Reading a nanobody interface on a PRC-barrel protein

The most distinctive residue at this site is a tryptophan in a loop, just past a short strand that ends in a phenylalanine. It belongs to our target, a PRC-barrel domain-containing protein from Gimesia, and the binder is a nanobody (VHH). Every structure and outcome below is computed, so read them as a model's predictions of binding and not as measurements.

Target sequence: MNRPTATAELEERVASRNGDPHLRSVEEITGYKIQCMEESLGHVEDMIVDTESWSLRYLVIDTRNWLPGKKVIIAFDWITHFTWDDRKAHVDLTKSQVENAPEYDPRLPVNRAYEAQLYDFYGRPTYW

Starting nanobody: EVQLVESGGGLVQAGGSLRLSCVASGIGAGLGFMAWYRQPPGNERDWVATIRGERTTYADSVKGRFTVSRDNAKNTLYLQMNSLEPEDTATYYCWDMTKSIWGQGTLVTVSS

Modelled complex:
């Protein structure tokens, strides 16, 4: 069952837990470029959280500059790291994988059927 | 409520080794998706290594020298650092990427 995005609530909870001035908030990573293995692709447009655990589950990627007409998401779990000086979120995915991933429709819930397609396509272990 | 505490830092000669520990505690504590970062004096935090499940990834500067591992029974994340170089001098932090919780850091100083 898809949970609505709760970016503001997540940012508040993250900030109150850490208190570290170097902490990168959820809001701060909005706009970061997605660095695939070969090149940067798109930007973080939004995030999808699991409201039971308040864990980040997915990043919604802004694809308008290179994949118009198609929205995609990637799992937060597939991020290897962030680089703060150049504002990138690094993933060990290829451009071809992201281009051919099952389309994300923001008007529909991210249900288990869609998630199964997504994880099968990428060949990644499920989180469920 | 989850807390991360790093330890194992210290002064070591170039070519030496250290093992850092990061102990997770508190309600909901776990080591699902973890990373090590380091902050050299006067610089931003740099990525060192990430572990999720059986998958590990490393920054190019530490590949072959550093190994991240986890003992879920002890809720402890480890960073084994071998063949240390003066450029490895930094405060090392563990980070729970899912919960966005940082530890307090442990200082590693590598002398020539």
């Amino acid at each position: 069952m898809n949970r609505p995005t709760a970016t503001a609530e997540l940012e508040e909870r993250v900030a109150s837990r850490n208190g570290d001035p170097h902490l990168r908030s959820v809001e701060e990573i909005t706009g970061y470029k997605i660095q695939c293995m070969e090149e940067s692709l798109g930007h973080v447009e939004d995030m999808i959280v699991d409201t039971e655990s308040w864990s980040l589950r997915y990043l919604v990627i802004d694809t308008r500059n290179w994949l118009p007409g198609k929205k995609v998401i990637i799992a937060f779990d597939w991020i290897t790291h962030f680089t703060w000086d150049d504002r990138k979120a690094h993933v060990d995915l290829t451009k071809s994988q992201v281009e051919n991933a099952p389309e994300y429709d923001p008007r529909l819930p991210v249900n288990r059927a869609y998630e199964a397609q997504l994880y099968d396509f990428y060949g990644r272990p499920t989180y469920w | 409520e989850v807390q991360l505490v790093e330890s194992g830092g210290g002064l070591v000669q170039a070519g030496g080794s250290l093992r850092l520990s990061c102990v997770a505690s508190g309600i909901g504590a776990g080591l699902g998706f973890m990373a090590w970062y380091r902050q050299p004096p006067g610089n931003e935090r740099d990525w060192v290594a990430t572990i999720r499940g059986e998958r590990t990834t490393y920054a190019d500067s530490v590949k072959g020298r550093f190994t991240v591992s986890r003992d879920n029974a002890k809720n402890t994340l480890y960073l084994q650092m071998n063949s240390l170089e003066p450029e490895d001098t930094a405060t090392y932090y563990c980070w729970d990427m899912t919960k966005s919780i940082w530890g307090q850091g442990t200082l590693v100083t590598v002398s020539s």

Numbering runs sequentially along each chain, with no antibody scheme. That tryptophan is target W84, and the phenylalanine is F82. At the start, binder Y37 and W95 lie against W84, while W95 and M97 cover F82. Binder W47 meets target H81, T50 meets T80, and F33 and R52 meet the helix carrying F76 and D77. Each trial makes one change to the best design so far, which I call the template.

Trial 1. Relative to the template, R52Y is predicted to strongly disfavor complex formation. Binder R52, in CDR2, rests against target D77 and forms a salt bridge with it. Tyrosine gives up the positive charge, and the model cannot place the variant reliably. The likely reading is that this template depends on that charge pair. R52 stays.

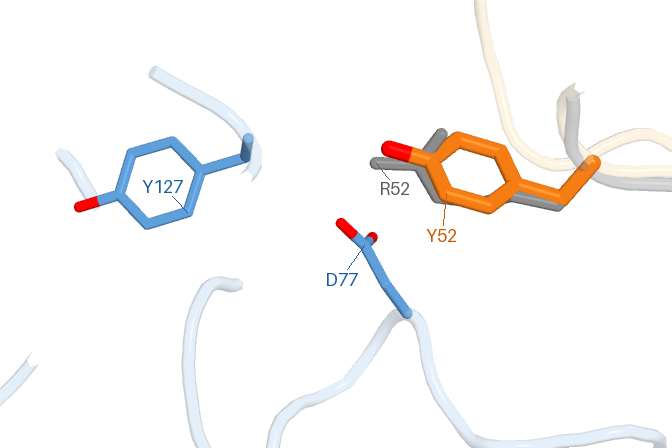
R52Y laid onto the earlier design's pose near target D77 and Y127, with the old side chain gray, the new one orange and target residues blue. The close-ups each come from a single predicted structure, whose polar contacts are dashed; the text counts only contacts that most of the models share.

Trial 2. In the R52I variant, the predicted bond with the target is much weaker than in the template. Isoleucine is short and branched, and offers target D77 neither a charge nor a hydrogen bond. Again no dependable binding mode emerges, which fits the same reading, and the change is dropped.

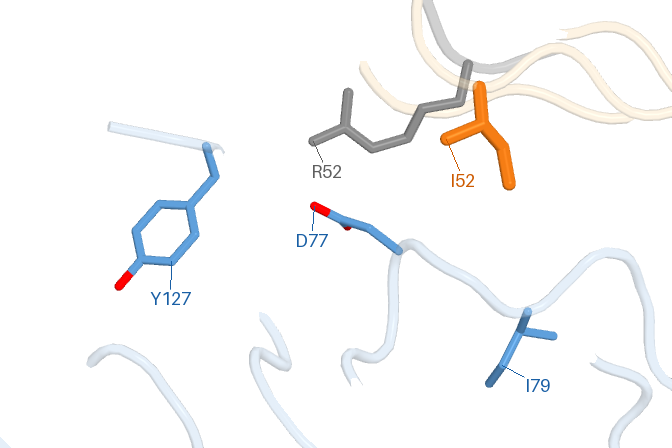
R52I laid onto the earlier design's pose, with target D77, I79 and Y127.

Trial 3. Upon M97L, the modelled complex forms less readily. Binder M97, in CDR3, lies against the ring of target F82. Leucine is also hydrophobic, but its forked end may fit there less easily than methionine's slender, flexible chain. The variant's placement is too uncertain to confirm that. M97 is kept.

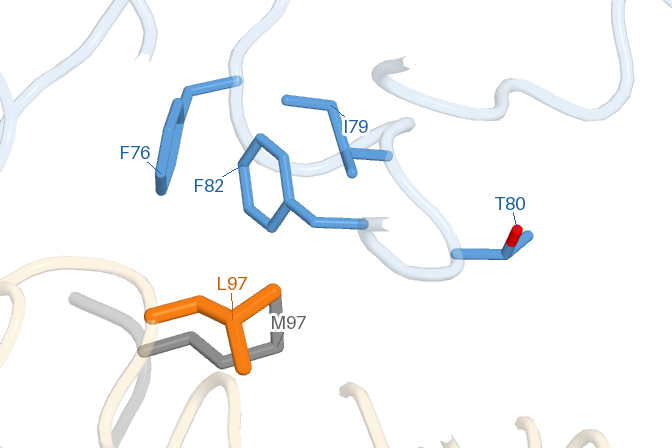
M97L with target F76, I79, T80 and F82.

Trial 4. Relative to the template, S100H seems to leave predicted complex formation about unaffected. Binder S100, in CDR3, only grazes target R24, whereas histidine reaches the ring of F76. Perhaps burying a fairly polar ring costs about as much as the contact returns. The template keeps serine.

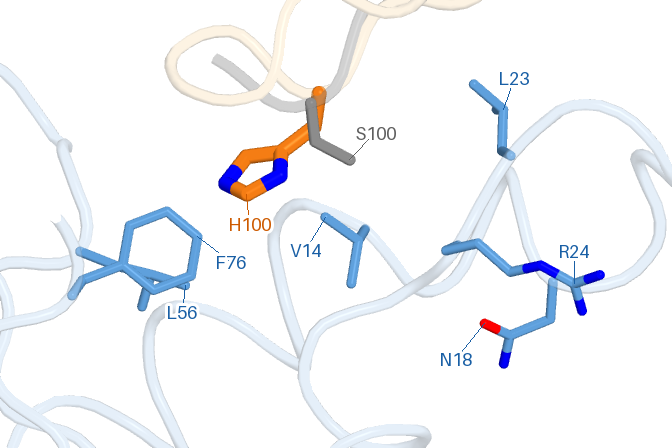
S100H with target V14, N18, L23, R24, L56 and F76.

Trial 5. In the I101V variant, the computed bond with the target is about as strong as in the template. Binder I101, also in CDR3, has no consistent partner, and valine merely brushes target R17. Trimming a side chain that does so little at the interface would be expected to matter little. I101 remains.

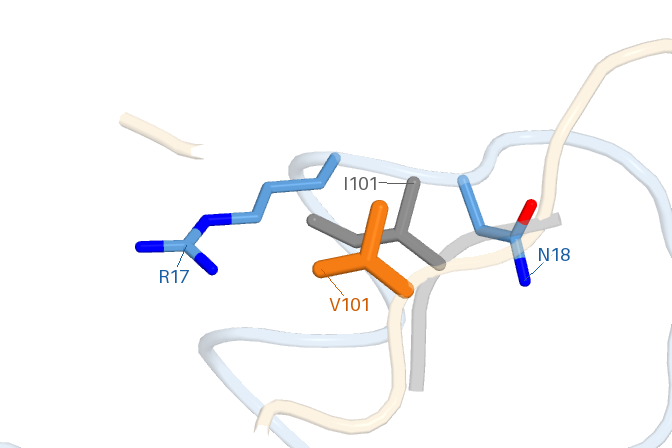
I101V with target R17 and N18.

Trial 6. Upon F33W, the complex is predicted to form far less readily. Binder F33, in CDR1, sits against target F76 and D77. With tryptophan, the model finds no arrangement it trusts. I suspect the double ring is too bulky for the space beside that helix. The change is discarded.

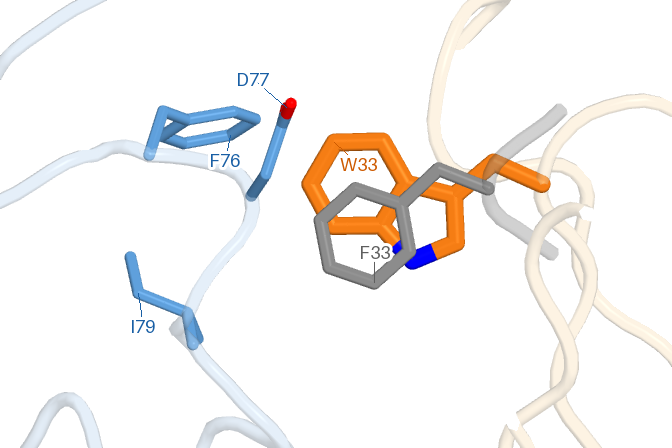
F33W with target F76, D77 and I79.

Trial 7. Relative to the template, F33L is predicted to strongly favor complex formation. Leucine touches the same target residues as phenylalanine, F76 and D77, so the contacts alone don't explain the gain. Taken with tryptophan, the result suggests a tight spot where a smaller hydrophobic side chain seats more comfortably. F33L goes into the template.

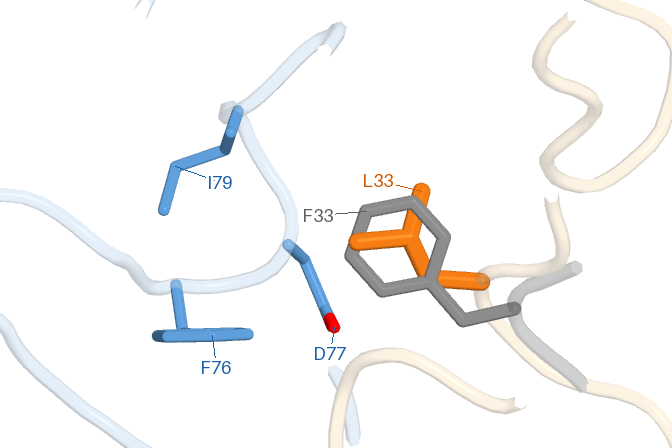
F33L with target F76, D77 and I79.

Trial 8. In the S100F variant, the predicted bond with the target is stronger than in the template. Serine only skims target L23 and R24, but phenylalanine nestles among S25, V26, I29, L56 and F76. That patch is mostly hydrophobic, and a nonpolar ring plausibly buries it better than serine or histidine can. The template now carries F33L and S100F.

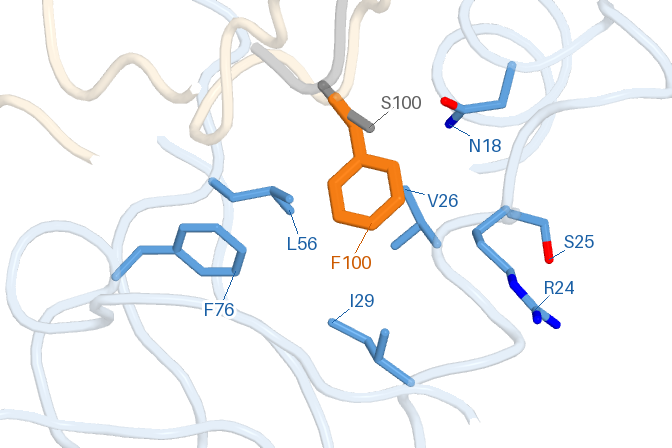
S100F with target N18, R24, S25, V26, I29, L56 and F76.

Trial 9. Upon F100D, the modelled complex forms less readily. Aspartate makes a salt bridge with target R17, hydrogen bonds to S25 and the V26 backbone, and uses its own backbone to bond to R17. However, it leaves I29, L56 and F76. Elsewhere, binder W95, T98 and K99 pick up target V26, F76 and R13 respectively, while W102 loses L23. The new polar bonds apparently cannot repay the lost hydrophobic burial and the cost of stripping water from a charge. F100 stays.

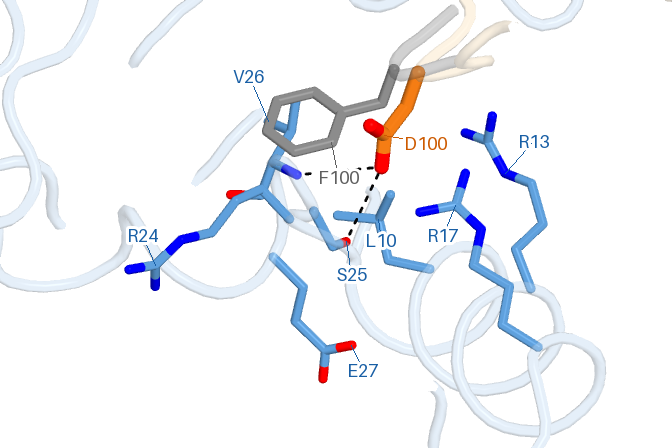
F100D with target L10, R13, R17, R24, S25, V26 and E27.

Trial 10. Relative to the template, T50L is predicted to disfavor complex formation heavily. Binder T50, in CDR2, sits against target T80 and hydrogen bonds to its backbone. Leucine has no hydroxyl and needs more room, and the variant has no credible docked position. Either difference could be responsible. T50 is retained.

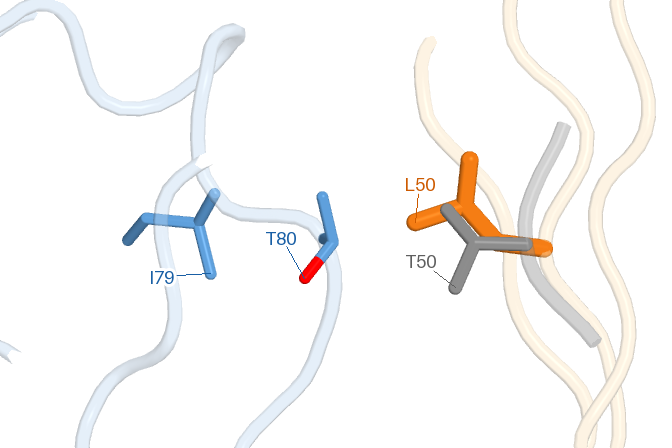
T50L with target I79 and T80.

Trial 11. In the L33I variant, the computed bond with the target is far weaker than in the template. Isoleucine keeps target D77 but loses F76. Binder R52 gains a hydrogen bond to the target I79 backbone, and W102 reaches R24 and W84, evidently without making up the difference. Leucine and isoleucine are isomers, so shape is the likely issue: branching next to the backbone seems to keep the side chain away from F76. L33 stays.

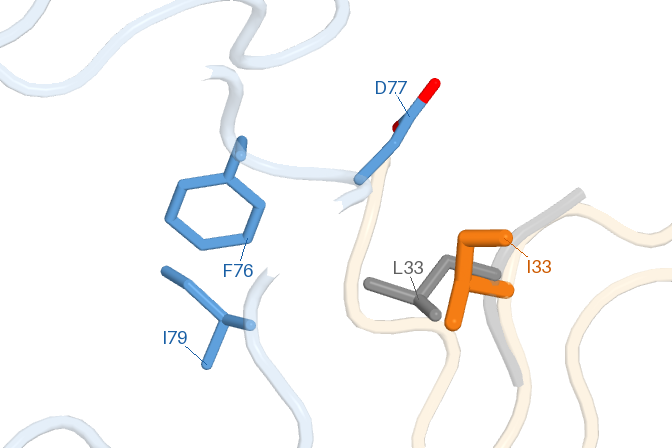
L33I with target F76, D77 and I79.

Trial 12. Upon R55H, the complex is predicted to form about as readily. Binder R55, in CDR2, has a salt bridge with target D92 but also sits near the like charge of R124. Histidine makes only glancing contact with D92. Losing an attraction and a repulsion together may roughly cancel out. The template keeps R55.

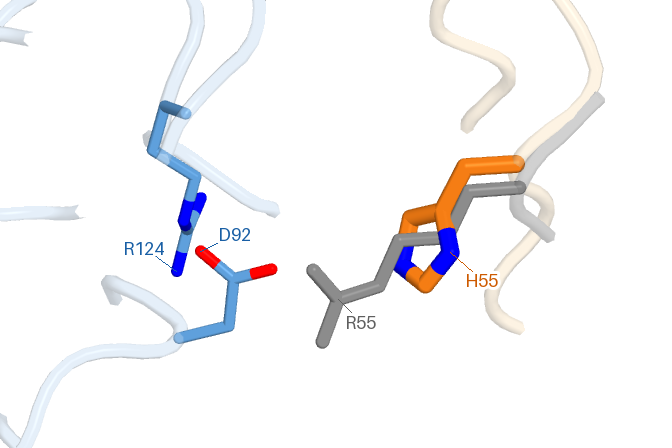
R55H with target D92 and R124.

Trial 13. Relative to the template, T50D is predicted to disfavor complex formation sharply. Threonine's hydroxyl can donate a hydrogen bond to the target T80 backbone, whereas aspartate normally only accepts them and brings a charge into a close contact. The model cannot settle on a placement. Since leucine also does badly, this position seems to need a small, neutral, polar residue. T50 remains.

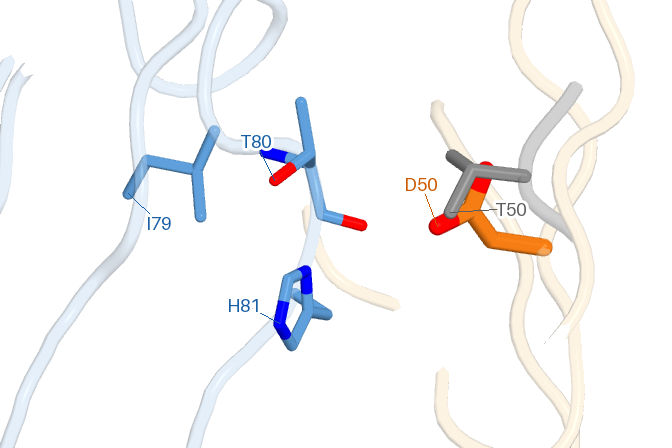
T50D with target I79, T80 and H81.

Trial 14. In the R52Y variant, the predicted bond with the target is stronger than in the template. This is the change from trial 1, now made alongside L33 and F100. Here R52 touches target D77 without a salt bridge, and tyrosine keeps the contact while adding a hydrogen bond. Binder V2 gains a backbone hydrogen bond to target R17, T98 reaches F76 and K99 reaches S55, while R55 loses its salt bridge with D92. The reversal probably arises because arginine's charge pair is already gone, though we cannot tell which earlier change makes the difference. R52Y joins the template.

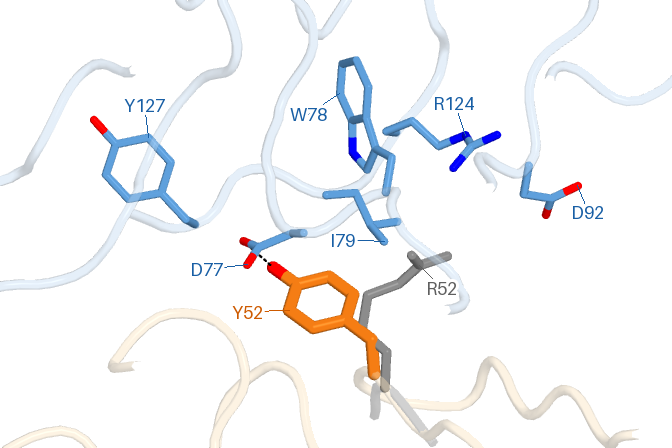
R52Y with target D77, W78, I79, D92, R124 and Y127.

Trial 15. Upon R55I, the modelled complex forms less readily. In this template, binder R55 hydrogen bonds to the backbone of target D77 and I79 and lies along W78, still close to R124. Isoleucine holds no lasting contact, and the links from binder V2 to target R17 and from K99 to S55 also vanish. Unlike in trial 12, arginine has backbone hydrogen bonds to lose, which may outweigh any relief from repulsion. R55 is kept.

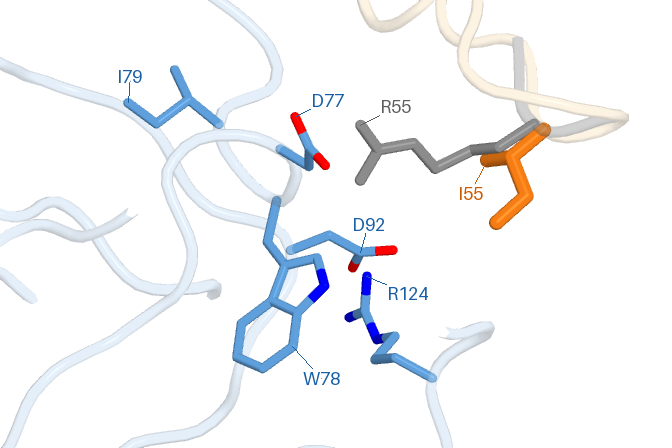
R55I with target D77, W78, I79, D92 and R124.

Trial 16. Relative to the template, Y52H seems to leave predicted complex formation essentially unchanged. Histidine still leans on target D77, though without the hydrogen bond. Binder R55 regains its salt bridge with target D92 and I101 meets R17, while K99 loses S55. Those shifts may balance, so tyrosine's hydrogen bond looks dispensable. Y52 stays.

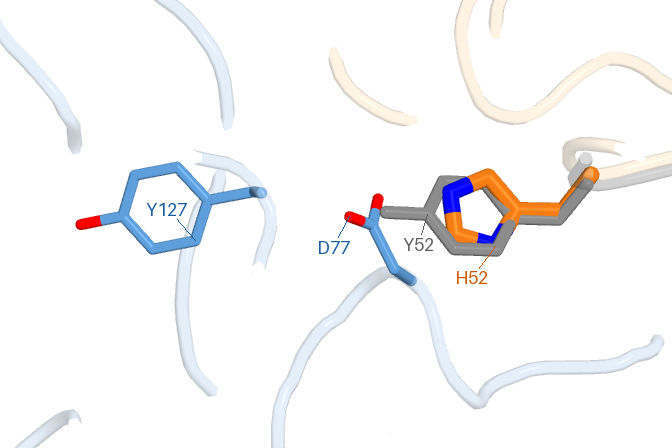
Y52H with target D77 and Y127.

Trial 17. In the Y52W variant, the computed bond with the target is weaker than in the template. Tryptophan still touches and hydrogen bonds to target D77, and it also reaches P125. Farther away, binder V2, R45 and K99 lose their contacts with target R17, L23 and S55 respectively. My inference is that the larger ring nudges the whole nanobody, costing more than it gains locally. The change is dropped.

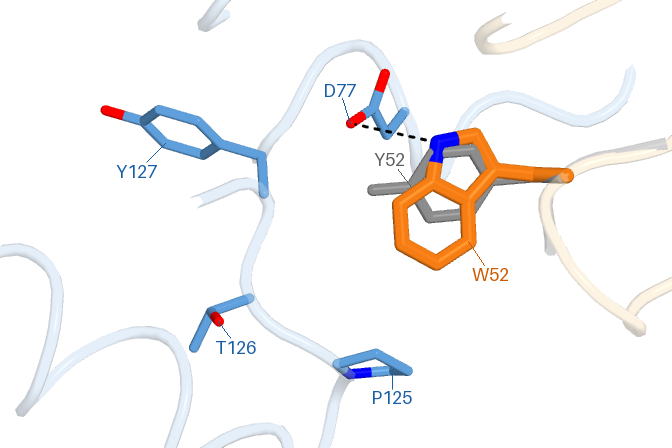
Y52W with target D77, P125, T126 and Y127.

Trial 18. Upon F100A, the complex is predicted to form less readily. Binder F100 now sits among target V14, S25, V26, I29 and L56, whereas alanine only just reaches V14 and V26. Binder I101 gains target R17, but R45 loses L23 and K99 loses S55. Alanine removes the ring without adding a charge, so this supports the idea that filling the patch is what helps. F100 is retained.

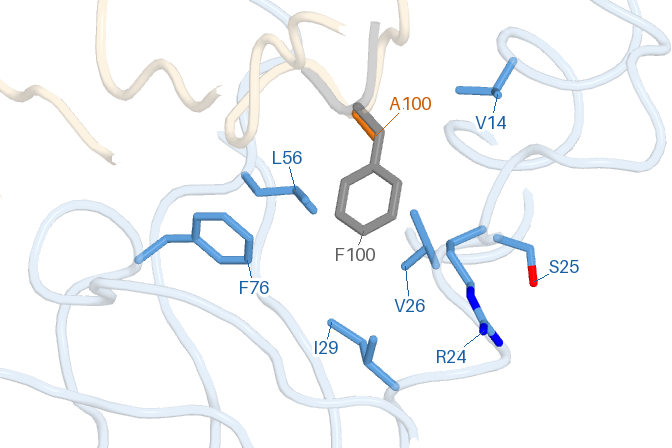
F100A with target V14, R24, S25, V26, I29, L56 and F76.

Trial 19. Relative to the template, L33F is predicted to strongly disfavor complex formation. The restored phenylalanine touches target F76 and D77, just as leucine does. Binder W95 gains target R24 and F100 gains F76 and F82, but V2 loses R17, and R45 loses both L23 and its salt bridge with D20. The extra bulk seems to shift how the nanobody sits, in line with trial 7. L33 stays.

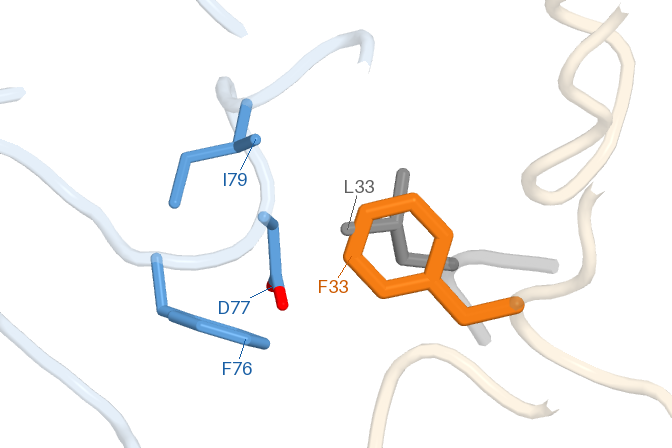
L33F with target F76, D77 and I79.

The best design overall is the one from trial 14, carrying F33L, R52Y and S100F. Its interface is modelled with confidence, and it is predicted to bind far better than the starting nanobody.

Final sequence: EVQLVESGGGLVQAGGSLRLSCVASGIGAGLGLMAWYRQPPGNERDWVATIYGERTTYADSVKGRFTVSRDNAKNTLYLQMNSLEPEDTATYYCWDMTKFIWGQGTLVTVSS

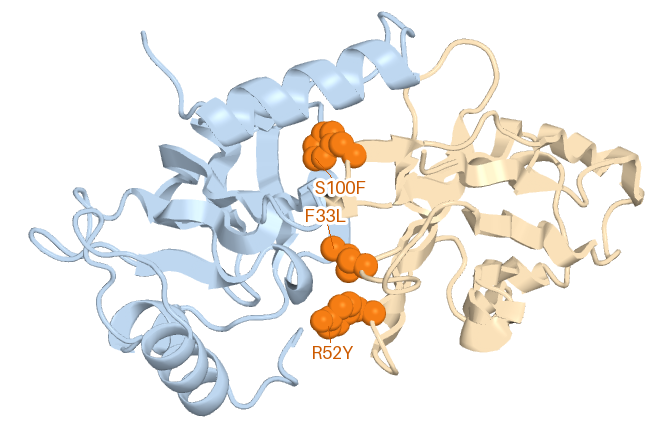
The whole final complex, with the target pale blue, the binder pale orange and the side chains that differ from the start as orange spheres.

So what does this target want from a binder? The predictions favor leucine at binder position 33, against target F76 and D77, and a large nonpolar ring at 100, in the patch around V26, I29 and L56. They favor threonine at 50, bonded to the target T80 backbone, and methionine over leucine at 97, beside F82. Binder Y37, W47 and W95 cover the target stretch from H81 to W84, and E44 and R45 pair with target R24 and D20, but none of these is varied.

CDR2 depends on context. At position 52, facing target D77, the predictions favor arginine while it makes a salt bridge, and tyrosine or histidine once L33 and F100 are in place. At 55 they favor arginine over isoleucine, with histidine comparable in an earlier template.

The choices they argue against are aromatic rings or isoleucine at 33, leucine or aspartate at 50, and alanine or aspartate in place of F100. The same goes for isoleucine at 52 in the starting design and tryptophan there in the final one. Throughout, fit appears to count for more than extra contacts.